# Side-chain replacements in an antibody Fv directed at a Microbacterium thioredoxin family protein

A tyrosine was the only aromatic residue in the site studied here, a patch of helix, strand and loop rich in aspartate and glutamate on a thioredoxin family protein from Microbacterium. The binder was an antibody Fv. All structures and binding outcomes described here were computed rather than measured.

Target sequence: MDAVTTLTIISKPDCHLCDVAREIVDTVVADLPEDAVEVEELSILDDPALYAQWWEKIPVVLIDDRLHAHWRLSPDRLRAALEDASAPASPVPPTPEESA

Starting design: VH: EVQLVQSGAEVKKPGSSVKVSCKASGGIFRFDIISWVRQAPGQGLEWMGGIVILFGTTNYAQKFQGRVTITADESTSTAYMELSSLRSEDTAVYYCARRVSYLTPLDIWGQGTLVTVSS VL: NFMLTQPHSVSESPGKTVTISCTRSSGSKIGRRIYWYQQRPGSAPTTVIYRGDERASGVPDRFSGSIDSSSNSASLTISGLKTEDEADYYCQSYDSPTRGLVFGGGTKLTVL

Predicted complex (target, then binder):
């Protein structure tokens, strides 16, 4: 409760889906209070552990280090998740729509 | 157990270069991120840069860009930091330290290498 | 780019409690990726706190970490001070745009 919500984008260079995810994150976060969310981006090419874990799933979006989405990101689902960040995050797997 | 052992103390003249080595043992060097941090006498810790061993990619603090070169040799499990155009203000203890991920601290530190720059 | 500001020194008597602050200077909020290191004279630093509030293995439970978003700061609190706690303490975070490590300026703790 005391810390700001952290949104993490796990990506790599030259990744079209990563560019799309970045734009969605930028758009959604811009609608929130200026200091509500800290956005960070990490490249799997800078971190061997992230590479081992996520190389097949890029882009990945984590909210407070919990998986929110991978491959494709929904603006509406992201907004809802960030607005509910004060509540315990559910460890619910990505929806079938993401896997399709 | 994982250890980082650094080369011995050096005395250098202004304008010269120094190359400090950092040898890893007891772990898998290939999966480490090796960082270099220095500490001038009586001063705080200052990050200089690092290398992602698996990919060979380097990243340097802006202050040291152009003067620092970080390399690694997987065959000897050794990382190197070379600092050029030395000045007296570069007198410091130079540490190598490793982390395995962005999400972890620098969990293993070398013993430090004193580099003294004097005329 | 941001800075982490710590007091230069703090002191307190054995058995008392001390708190060392670490304030983020940018307009962005401090997150949970704050690490604390202890450095005794002549030695390399060792990790005390992970991720804002998790103690490293072997660290006594009188060491604790916290984040205060209202002051945009992290804190290291040491209760039941012992003379062996006399050391320099550094906070550290990661700056994702530059992919670099940022250290606070360090705090010398004196136990009288």
């Amino acid at each position: 409760m005391d810390a700001v919500t952290t949104l993490t984008i796990i990506s790599k260079p030259d990744c079209h889906l990563c560019d799309v995810a970045r734009e969605i994150v930028d758009t959604v976060v811009a609608d929130l209070p200026e200091d509500a969310v800290e956005v960070e981006e990490l490249s799997i090419l800078d971190d061997p552990a992230l590479y081992a874990q996520w190389w097949e799933k890029i882009p990945v979006v984590l909210i407070d280090d919990r998986l929110h989405a991978h491959w494709r990101l929904s603006p509406d689902r992201l907004r809802a998740a960030l607005e509910d960040a004060s509540a315990p995050a559910s460890p619910v797997p990505p929806t079938p729509e993401e896997s399709a | 157990e994982v250890q980082l052992v650094q080369s011995g103390a050096e005395v250098k003249k202004p304008g010269s270069s120094v190359k400090v080595s950092c040898k890893a043992s007891g772990g898998i060097f290939r999966f480490d991120i090796i960082s270099w941090v220095r500490q001038a006498p009586g001063q705080g810790l200052e990050w200089m840069g690092g290398i992602v061993i698996l990919f060979g990619t380097t990243n340097y603090a802006q202050k040291f860009q152009g003067r620092v070169t970080i390399t690694a040799d997987e065959s000897t499990s050794t990382a190197y930091m070379e600092l050029s155009s030395l000045r007296s203000e570069d007198t410091a203890v130079y540490y190598c330290a490793r982390r395995v991920s962005y999400l972890t601290p620098l969990d293993i530190w070398g013993q430090g290498t004193l580099v003294t720059v004097s005329s | 780019n941001f800075m982490l500001t710590q007091p230069h020194s703090v002191s307190e008597s054995p058995g008392k409690t001390v708190t060392i602050s670490c304030t983020r200077s940018s307009g962005s909020k401090i997150g949970r990726r704050i690490y604390w290191y202890q450095q005794r004279p002549g030695s390399a630093p060792t990790t005390v706190i992970y991720r804002g509030d998790e103690r490293a293995s072997g660290v006594p439970d009188r060491f604790s970490g916290s984040i205060d978003s209202s002051s945009n700061s992290a804190s290291l609190t040491i209760s039941g001070l012992k003379t062996e706690d006399e050391a320099d303490y550094y906070c550290q975070s990661y700056d994702s745009p530059t992919r670099g490590l940022v250290f606070g300026g360090g705090t010398k703790l004196t136990v009288l």

Residues are numbered sequentially along each chain; binder residues carry the prefix VH or VL, and unprefixed residues belong to the target. In the starting model, VH lay mainly against the helical stretch from Leu45 to Tyr51, while VL faced the adjacent strands and loops and reached Asp46. Each variant was made from, and compared with, the best design so far.

## VH Phe31 to Asn, VH Tyr102 to Leu and VL Gly31 to Asp

Together, these replacements were predicted to make the binder stickier toward the target. In CDR-H3, VH Leu102 kept the backbone hydrogen bond to Asp47 and packed against Asp46 and Asp47, whereas the tyrosine had rested on Leu42. VH position 31 still only grazed Pro48, and VL Asp31 brought a like charge near Glu40. The repacking may have outweighed that repulsion, although no replacement was isolated. All three were carried forward.

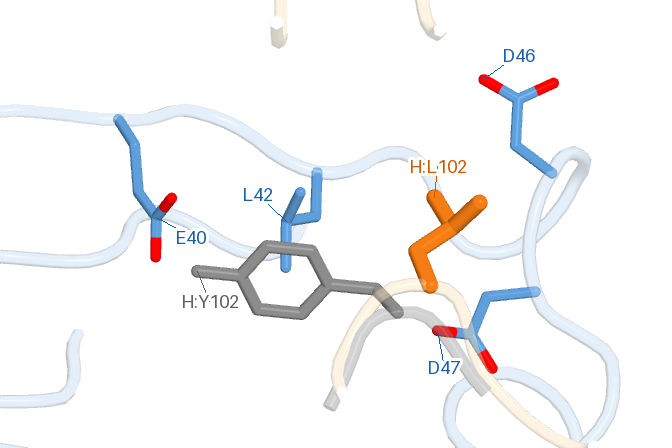
VH Tyr102 to Leu, with the old side chain gray, the new one orange, and target residues Glu40, Leu42, Asp46 and Asp47 blue. The close-ups each come from a single predicted structure, whose polar contacts are dashed; only those that persist from model to model count as bonds in the text.

## VL Tyr94 to Leu

Changing VL Tyr94 to Leu made little difference to predicted complex formation. The CDR-L3 tyrosine had lain against Leu42, while the shorter leucine found no lasting contact, suggesting that this packing contributed little. The tyrosine was retained.

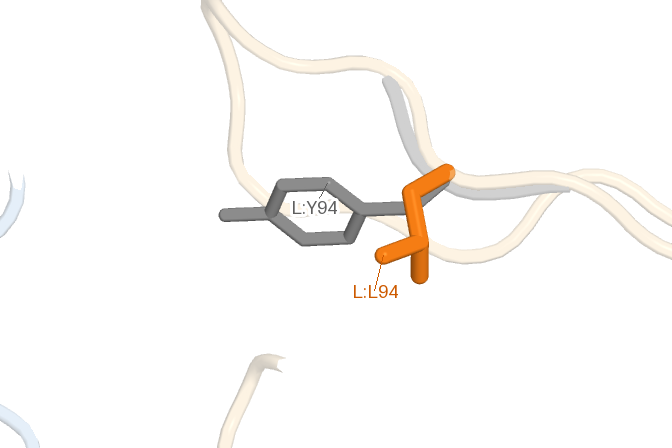
VL Tyr94 to Leu, with the earlier binder superimposed on the new pose.

## VH Val100 to Ile, VL Arg51 to His and VL Arg99 to His

Once these replacements were introduced, the modelled interaction weakened. VL Arg51 in CDR-L2 lost its salt bridge with Asp65, and VL Arg99 in CDR-L3 lost its bridge with Asp46. VH position 100 remained marginal, and VL Arg32 gained packing against Asp64. Histidine, shorter than arginine and mostly uncharged, was probably a poorer partner for the carboxylates. The variant was discarded.

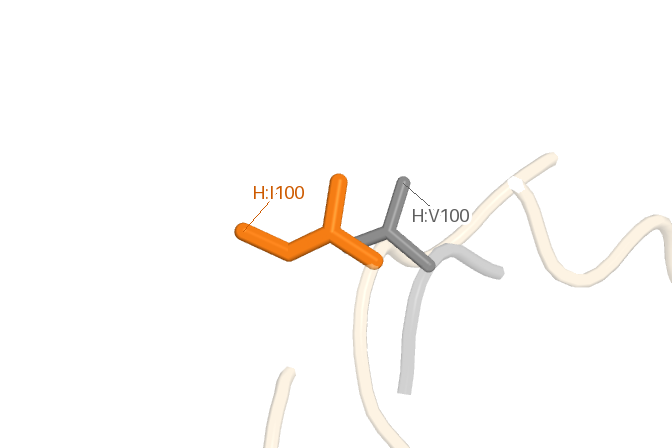
VH Val100 to Ile, with no target residue near enough to be drawn.

## VL Arg99 to His

With VL Arg99 to His alone, the binder's predicted hold on the target was far weaker. The arginine had packed against Asp46 and paired with its charge; without it, the binder could not be placed reliably. The contacts did not explain why this cost more than the preceding combination. The arginine stayed.

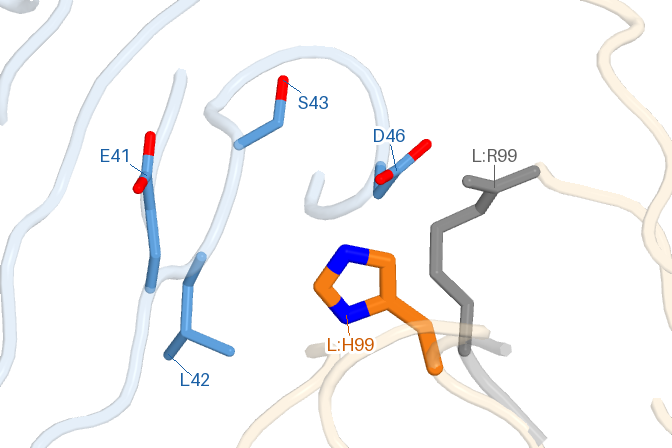
VL Arg99 to His, superimposed on the earlier design's pose beside Glu41, Leu42, Ser43 and Asp46.

## VL Asp31 to Thr

VL Asp31 to Thr rendered the binder far stickier in the prediction. The CDR-L1 aspartate had sat near the similarly charged Glu40, whereas the neutral threonine packed against Glu38. Relief of repulsion, helped by the new packing, was the likely cause, and the gain came despite loss of the salt bridge between VL Arg51 and Asp65. This became the best design so far.

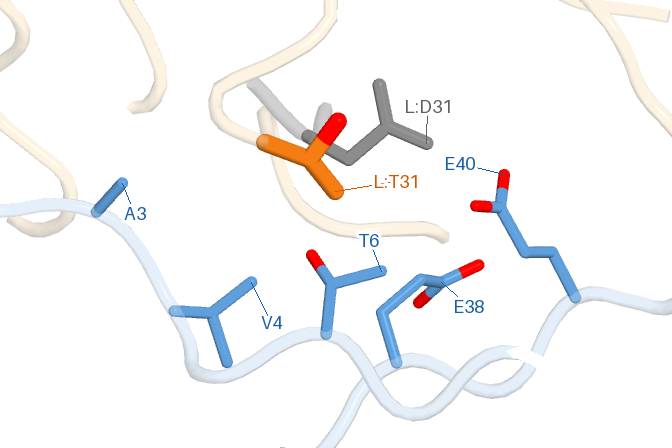
VL Asp31 to Thr, shown with Ala3, Val4, Thr6, Glu38 and Glu40.

## VH Leu103 to Ile, VH Thr104 to Ser and VL Arg99 to His

This combination had no clear consequence for computed complex formation and was not adopted. VH Ile103 preserved the packing against Leu42, and VH position 104 had no stable contact in either form. VL His99 still lay against Asp46 but formed no salt bridge. Why the histidine was tolerated in this setting was not evident from the contacts.

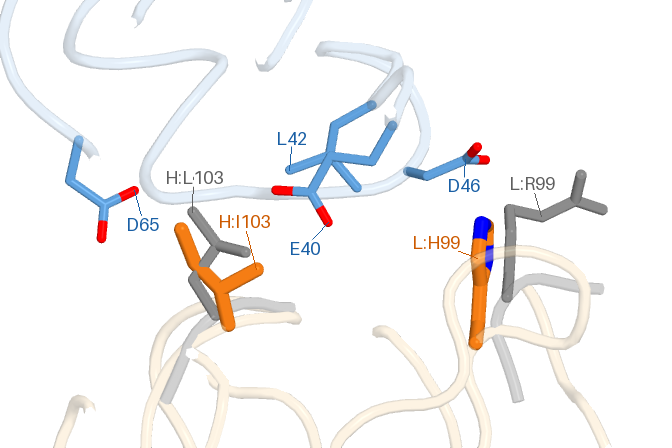
VH Leu103 to Ile and VL Arg99 to His, shown with Glu40, Leu42, Asp46 and Asp65.

## VH Val52 to Ile, VL Ser28 to Arg and VL Arg33 to Lys

With these replacements in place, the predicted interaction weakened, and none was kept. VH Ile52 added contact with Pro48, while VL Arg28 formed a salt bridge with Glu38 and a hydrogen bond to the Val39 backbone. VL Lys33 preserved the bridges to Glu40 and Asp65 but lacked the arginine's hydrogen bond to Thr8. That loss, or the extra bulk at VH position 52, may have outweighed the additions.

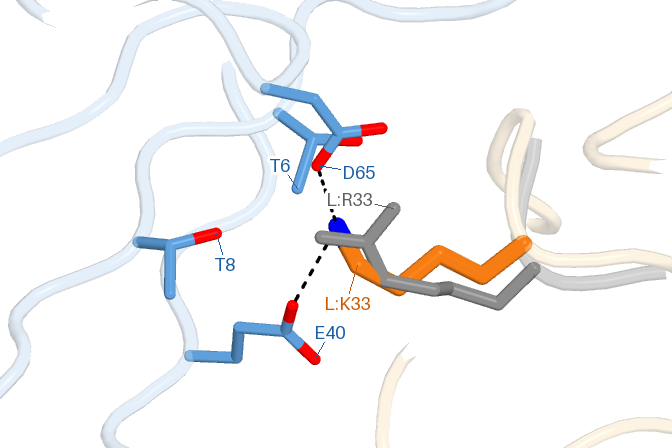
VL Arg33 to Lys, shown with Thr6, Thr8, Glu40 and Asp65.

## VH Val52 to Ile, VH Val100 to Ser and VL Thr31 to Asn

In this variant, the binder's modelled hold was weaker. VL Asn31 only brushed Thr6 and Glu38, giving up the threonine's packing. VH Ile52 again reached both Asp46 and Pro48, and VH Ser100 stayed peripheral. Either the lost packing or the recurring isoleucine could have been responsible, and the variant was set aside.

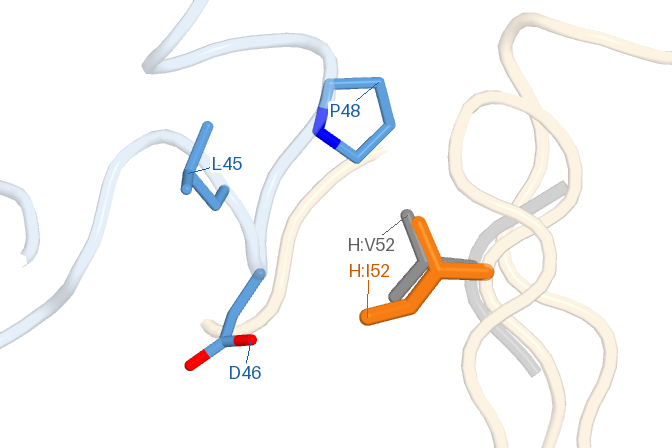
VH Val52 to Ile, shown with Leu45, Asp46 and Pro48.

## VL Arg33 to Ile, VL Gly52 to Thr and VL Tyr94 to Phe

These replacements were predicted to leave the binder far less sticky. VL Ile33 could reproduce neither the arginine's salt bridges with Glu40 and Asp65 nor its hydrogen bond to Thr8. VL Phe94 scarcely met Leu42, and VL Thr52 made no persistent contact. Removing the positive charge beside these carboxylates was the most plausible cause, even though VL Arg51 regained its bridge to Asp65. Nothing was carried forward.

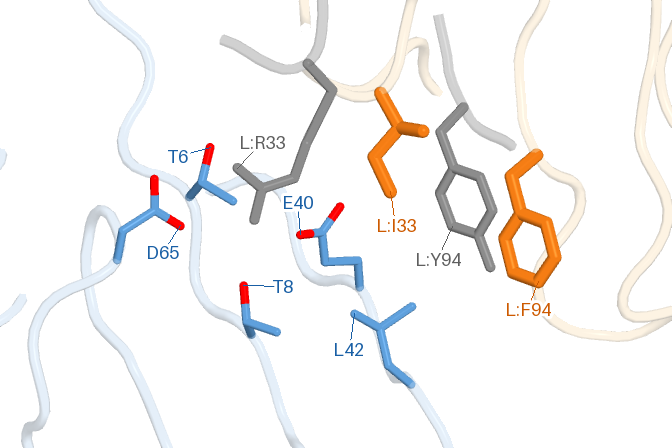
VL Arg33 to Ile and VL Tyr94 to Phe, shown with Thr8, Glu40, Leu42 and Asp65.

## VH Leu102 to Phe

The computed consequence of VH Leu102 to Phe was a large loss in complex formation. The leucine had fitted against Asp46 and Asp47, but the variant yielded no dependable bound arrangement. A rigid ring may have suited this spot poorly, consistent with the original tyrosine having packed against Leu42 instead. The replacement was rejected.

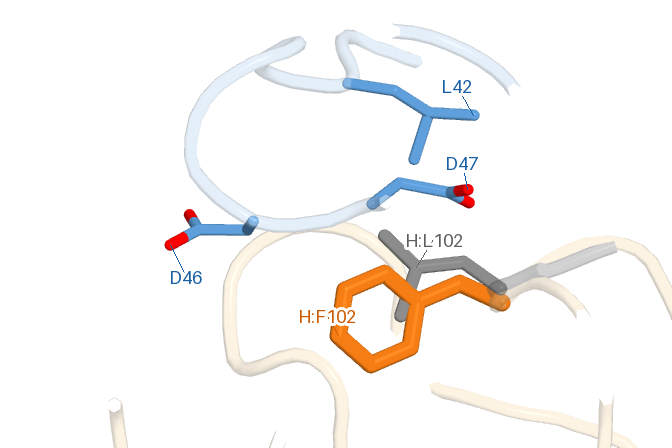
VH Leu102 to Phe, shown with Leu42, Asp46 and Asp47.

## VH Ser101 to Asn, VH Leu102 to Phe and VL Pro97 to Ser

Once these replacements were made, the predicted interaction weakened. VH Asn101 traded the serine's hydrogen bond to Asp47 for packing against Leu50, VH Phe102 held Asp47 but left Asp46, and VL position 97 remained unengaged. The binder shifted, gaining some contacts but parting VH Ile33 from Pro48 and VH Phe55 from Tyr51. The larger CDR-H3 residues may have forced this movement, and the variant was dropped.

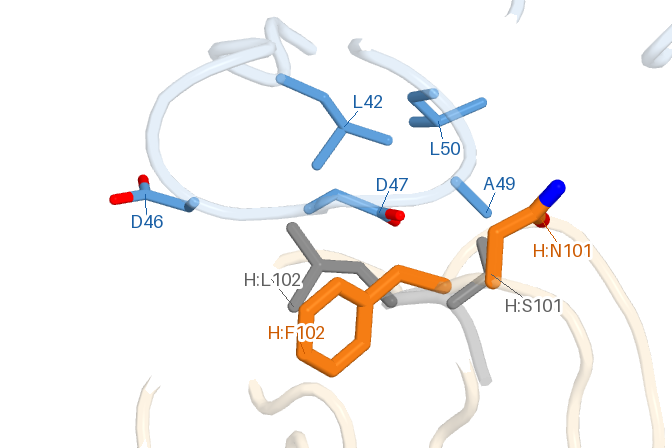
VH Leu102 to Phe and VH Ser101 to Asn, shown with Leu42, Asp46, Asp47 and Leu50.

## VH Phe55 to Val, VL Ile30 to Val and VL Arg33 to Asn

In this variant, the expected hold on the target was far weaker, and no trustworthy complex emerged. VH Phe55 in CDR-H2 had covered Leu45 and Tyr51, and VL Arg33 had engaged Thr8, Glu40 and Asp65, whereas VL Ile30 had merely skimmed Val4. Loss of the ring and the charge probably mattered most, though their effects were not separable here. The best design so far was unchanged.

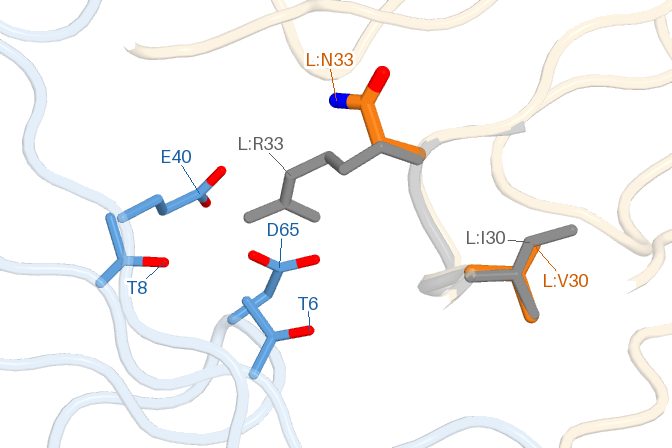
VL Arg33 to Asn and VL Ile30 to Val, superimposed on the earlier design's pose beside Thr6, Thr8, Glu40 and Asp65.

## VH Val52 to Ala, VH Leu102 to Thr and VH Leu103 to Ile

These replacements made the modelled binder stickier. VH Thr102 kept the leucine's packing and backbone hydrogen bond, and its hydroxyl also bonded to Asp47. VH Ala52 still met Asp46, while VH Ile103 largely withdrew from Leu42. Elsewhere, VH Thr57 packed against Leu45 and bonded to its backbone, and VL Lys29 gained a backbone hydrogen bond with Glu38. Smaller side chains may have allowed closer seating, but the credit belonged to the set, which was carried forward whole.

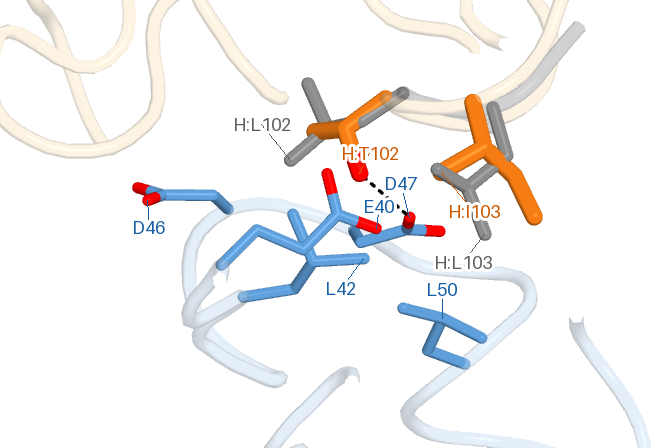
VH Leu102 to Thr and VH Leu103 to Ile, shown with Leu42, Asp46, Asp47 and Leu50.

## VH Phe55 to Thr

VH Phe55 to Thr brought a large loss in predicted complex formation and was discarded. Without the ring against Leu45 and Tyr51, the binder's position became uncertain. Threonine was presumably too small and polar to cover this hydrophobic patch.

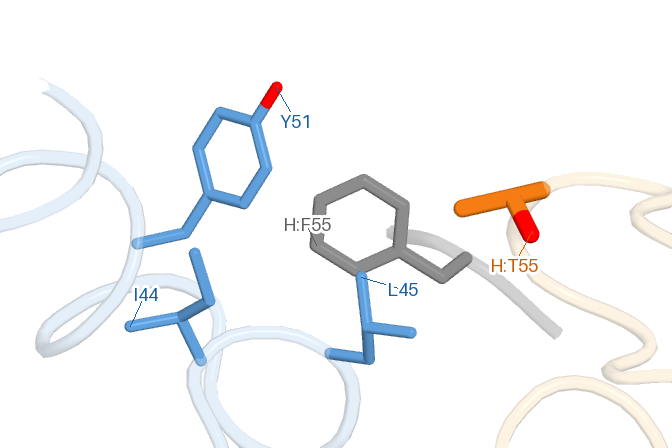
VH Phe55 to Thr, shown with Ile44, Leu45 and Tyr51.

## VH Phe55 to Tyr

Once VH Phe55 to Tyr was introduced, the computed interaction weakened. The tyrosine packed against Tyr51 and hydrogen-bonded to it, but no longer rested on Leu45. The milder penalty than with threonine suggested that a ring was useful, but that the added polar bond did not repay the lost nonpolar contact. Phenylalanine was retained.

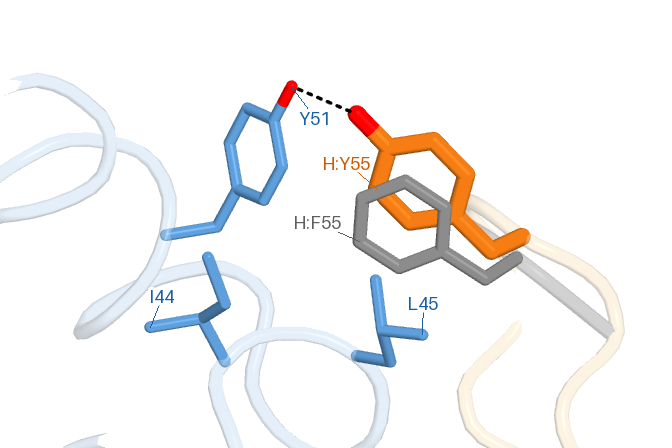
VH Phe55 to Tyr, shown with Ile44, Leu45 and Tyr51.

## VL Ser96 to Phe

In the VL Ser96 to Phe variant, the predicted hold was essentially unchanged. The ring extended this CDR-L3 contact from Glu40 to include Leu42. Among other rearrangements, VH Thr102 moved its packing from Asp46 and Asp47 to Leu42, and VH Thr57 stopped packing against Leu45. Gains and losses apparently cancelled, and the serine stayed.

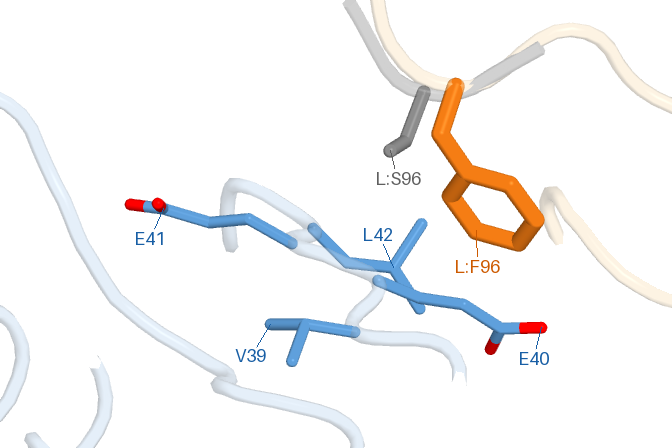
VL Ser96 to Phe, shown with Val39, Glu40, Glu41 and Leu42.

## VH Ala52 to Lys, VH Ser101 to Val and VL Arg51 to Tyr

This combination was computed to render the binder far less sticky, with no well-defined bound position. It put a long side chain where alanine had fitted against Asp46, removed the hydroxyl that bonded to Asp47, and eliminated an arginine that was by then paired with Asp65 again. Any of these could have contributed, and none was kept.

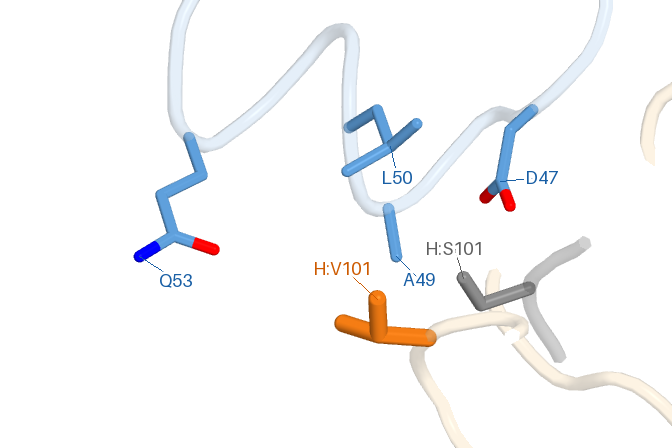
VH Ser101 to Val, shown with Asp47, Ala49, Leu50 and Gln53.

## VH Val100 to Ile

VH Val100 to Ile made no appreciable difference to predicted complex formation. Both side chains only grazed Asp47 and Ala49, so the extra carbon probably had little to act on. The valine was retained.

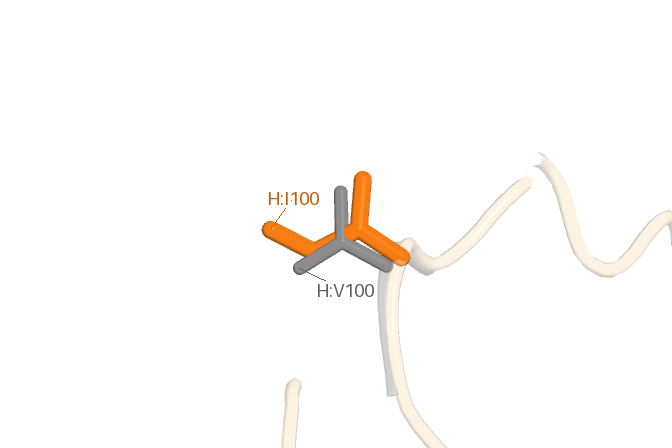
VH Val100 to Ile, with no target residue within drawing range.

## The resulting design and the preferences of the target

The best design overall combined VH Phe31 to Asn, VH Val52 to Ala, VH Tyr102 to Thr, VH Leu103 to Ile and VL Gly31 to Thr. Its interface was modelled with confidence, and it was predicted to bind far better than the starting design.

Final design: VH: EVQLVQSGAEVKKPGSSVKVSCKASGGIFRNDIISWVRQAPGQGLEWMGGIAILFGTTNYAQKFQGRVTITADESTSTAYMELSSLRSEDTAVYYCARRVSTITPLDIWGQGTLVTVSS VL: NFMLTQPHSVSESPGKTVTISCTRSSGSKITRRIYWYQQRPGSAPTTVIYRGDERASGVPDRFSGSIDSSSNSASLTISGLKTEDEADYYCQSYDSPTRGLVFGGGTKLTVL

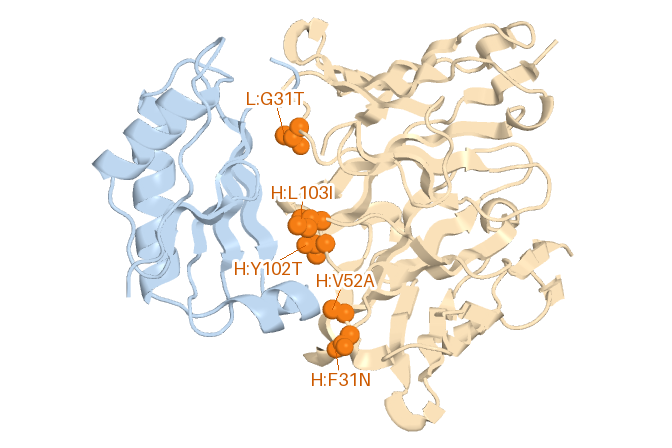
The whole final complex, with the target pale blue, the binder pale orange and side chains that differ from the start as orange spheres.

Along the target's helical stretch, the predictions favored phenylalanine at VH position 55, spanning Leu45 and Tyr51, over either threonine or tyrosine. Beside Asp46 and Asp47 they favored compact residues: alanine at VH position 52, and the hydrogen-bonding VH Ser101 and VH Thr102. These preferences came from combined replacements, although the penalty for phenylalanine at VH position 102 was also seen alone.

Toward the acidic residues, the predictions favored arginine at VL position 33 for Thr8, Glu40 and Asp65, and at VL position 99 for Asp46, although histidine was tolerated there in one setting. The bridge from VL Arg51 to Asp65 appeared more expendable. At VL position 31, neutral threonine against Glu38 was much preferred to aspartate, while the single replacements at VH position 100 and VL positions 94 and 96 mattered little. Overall, the predictions favored avoiding negative charge near Glu40, bulk beside Asp46 and Asp47, and any loss of cover over Leu45, and they did not reward added contacts for their own sake.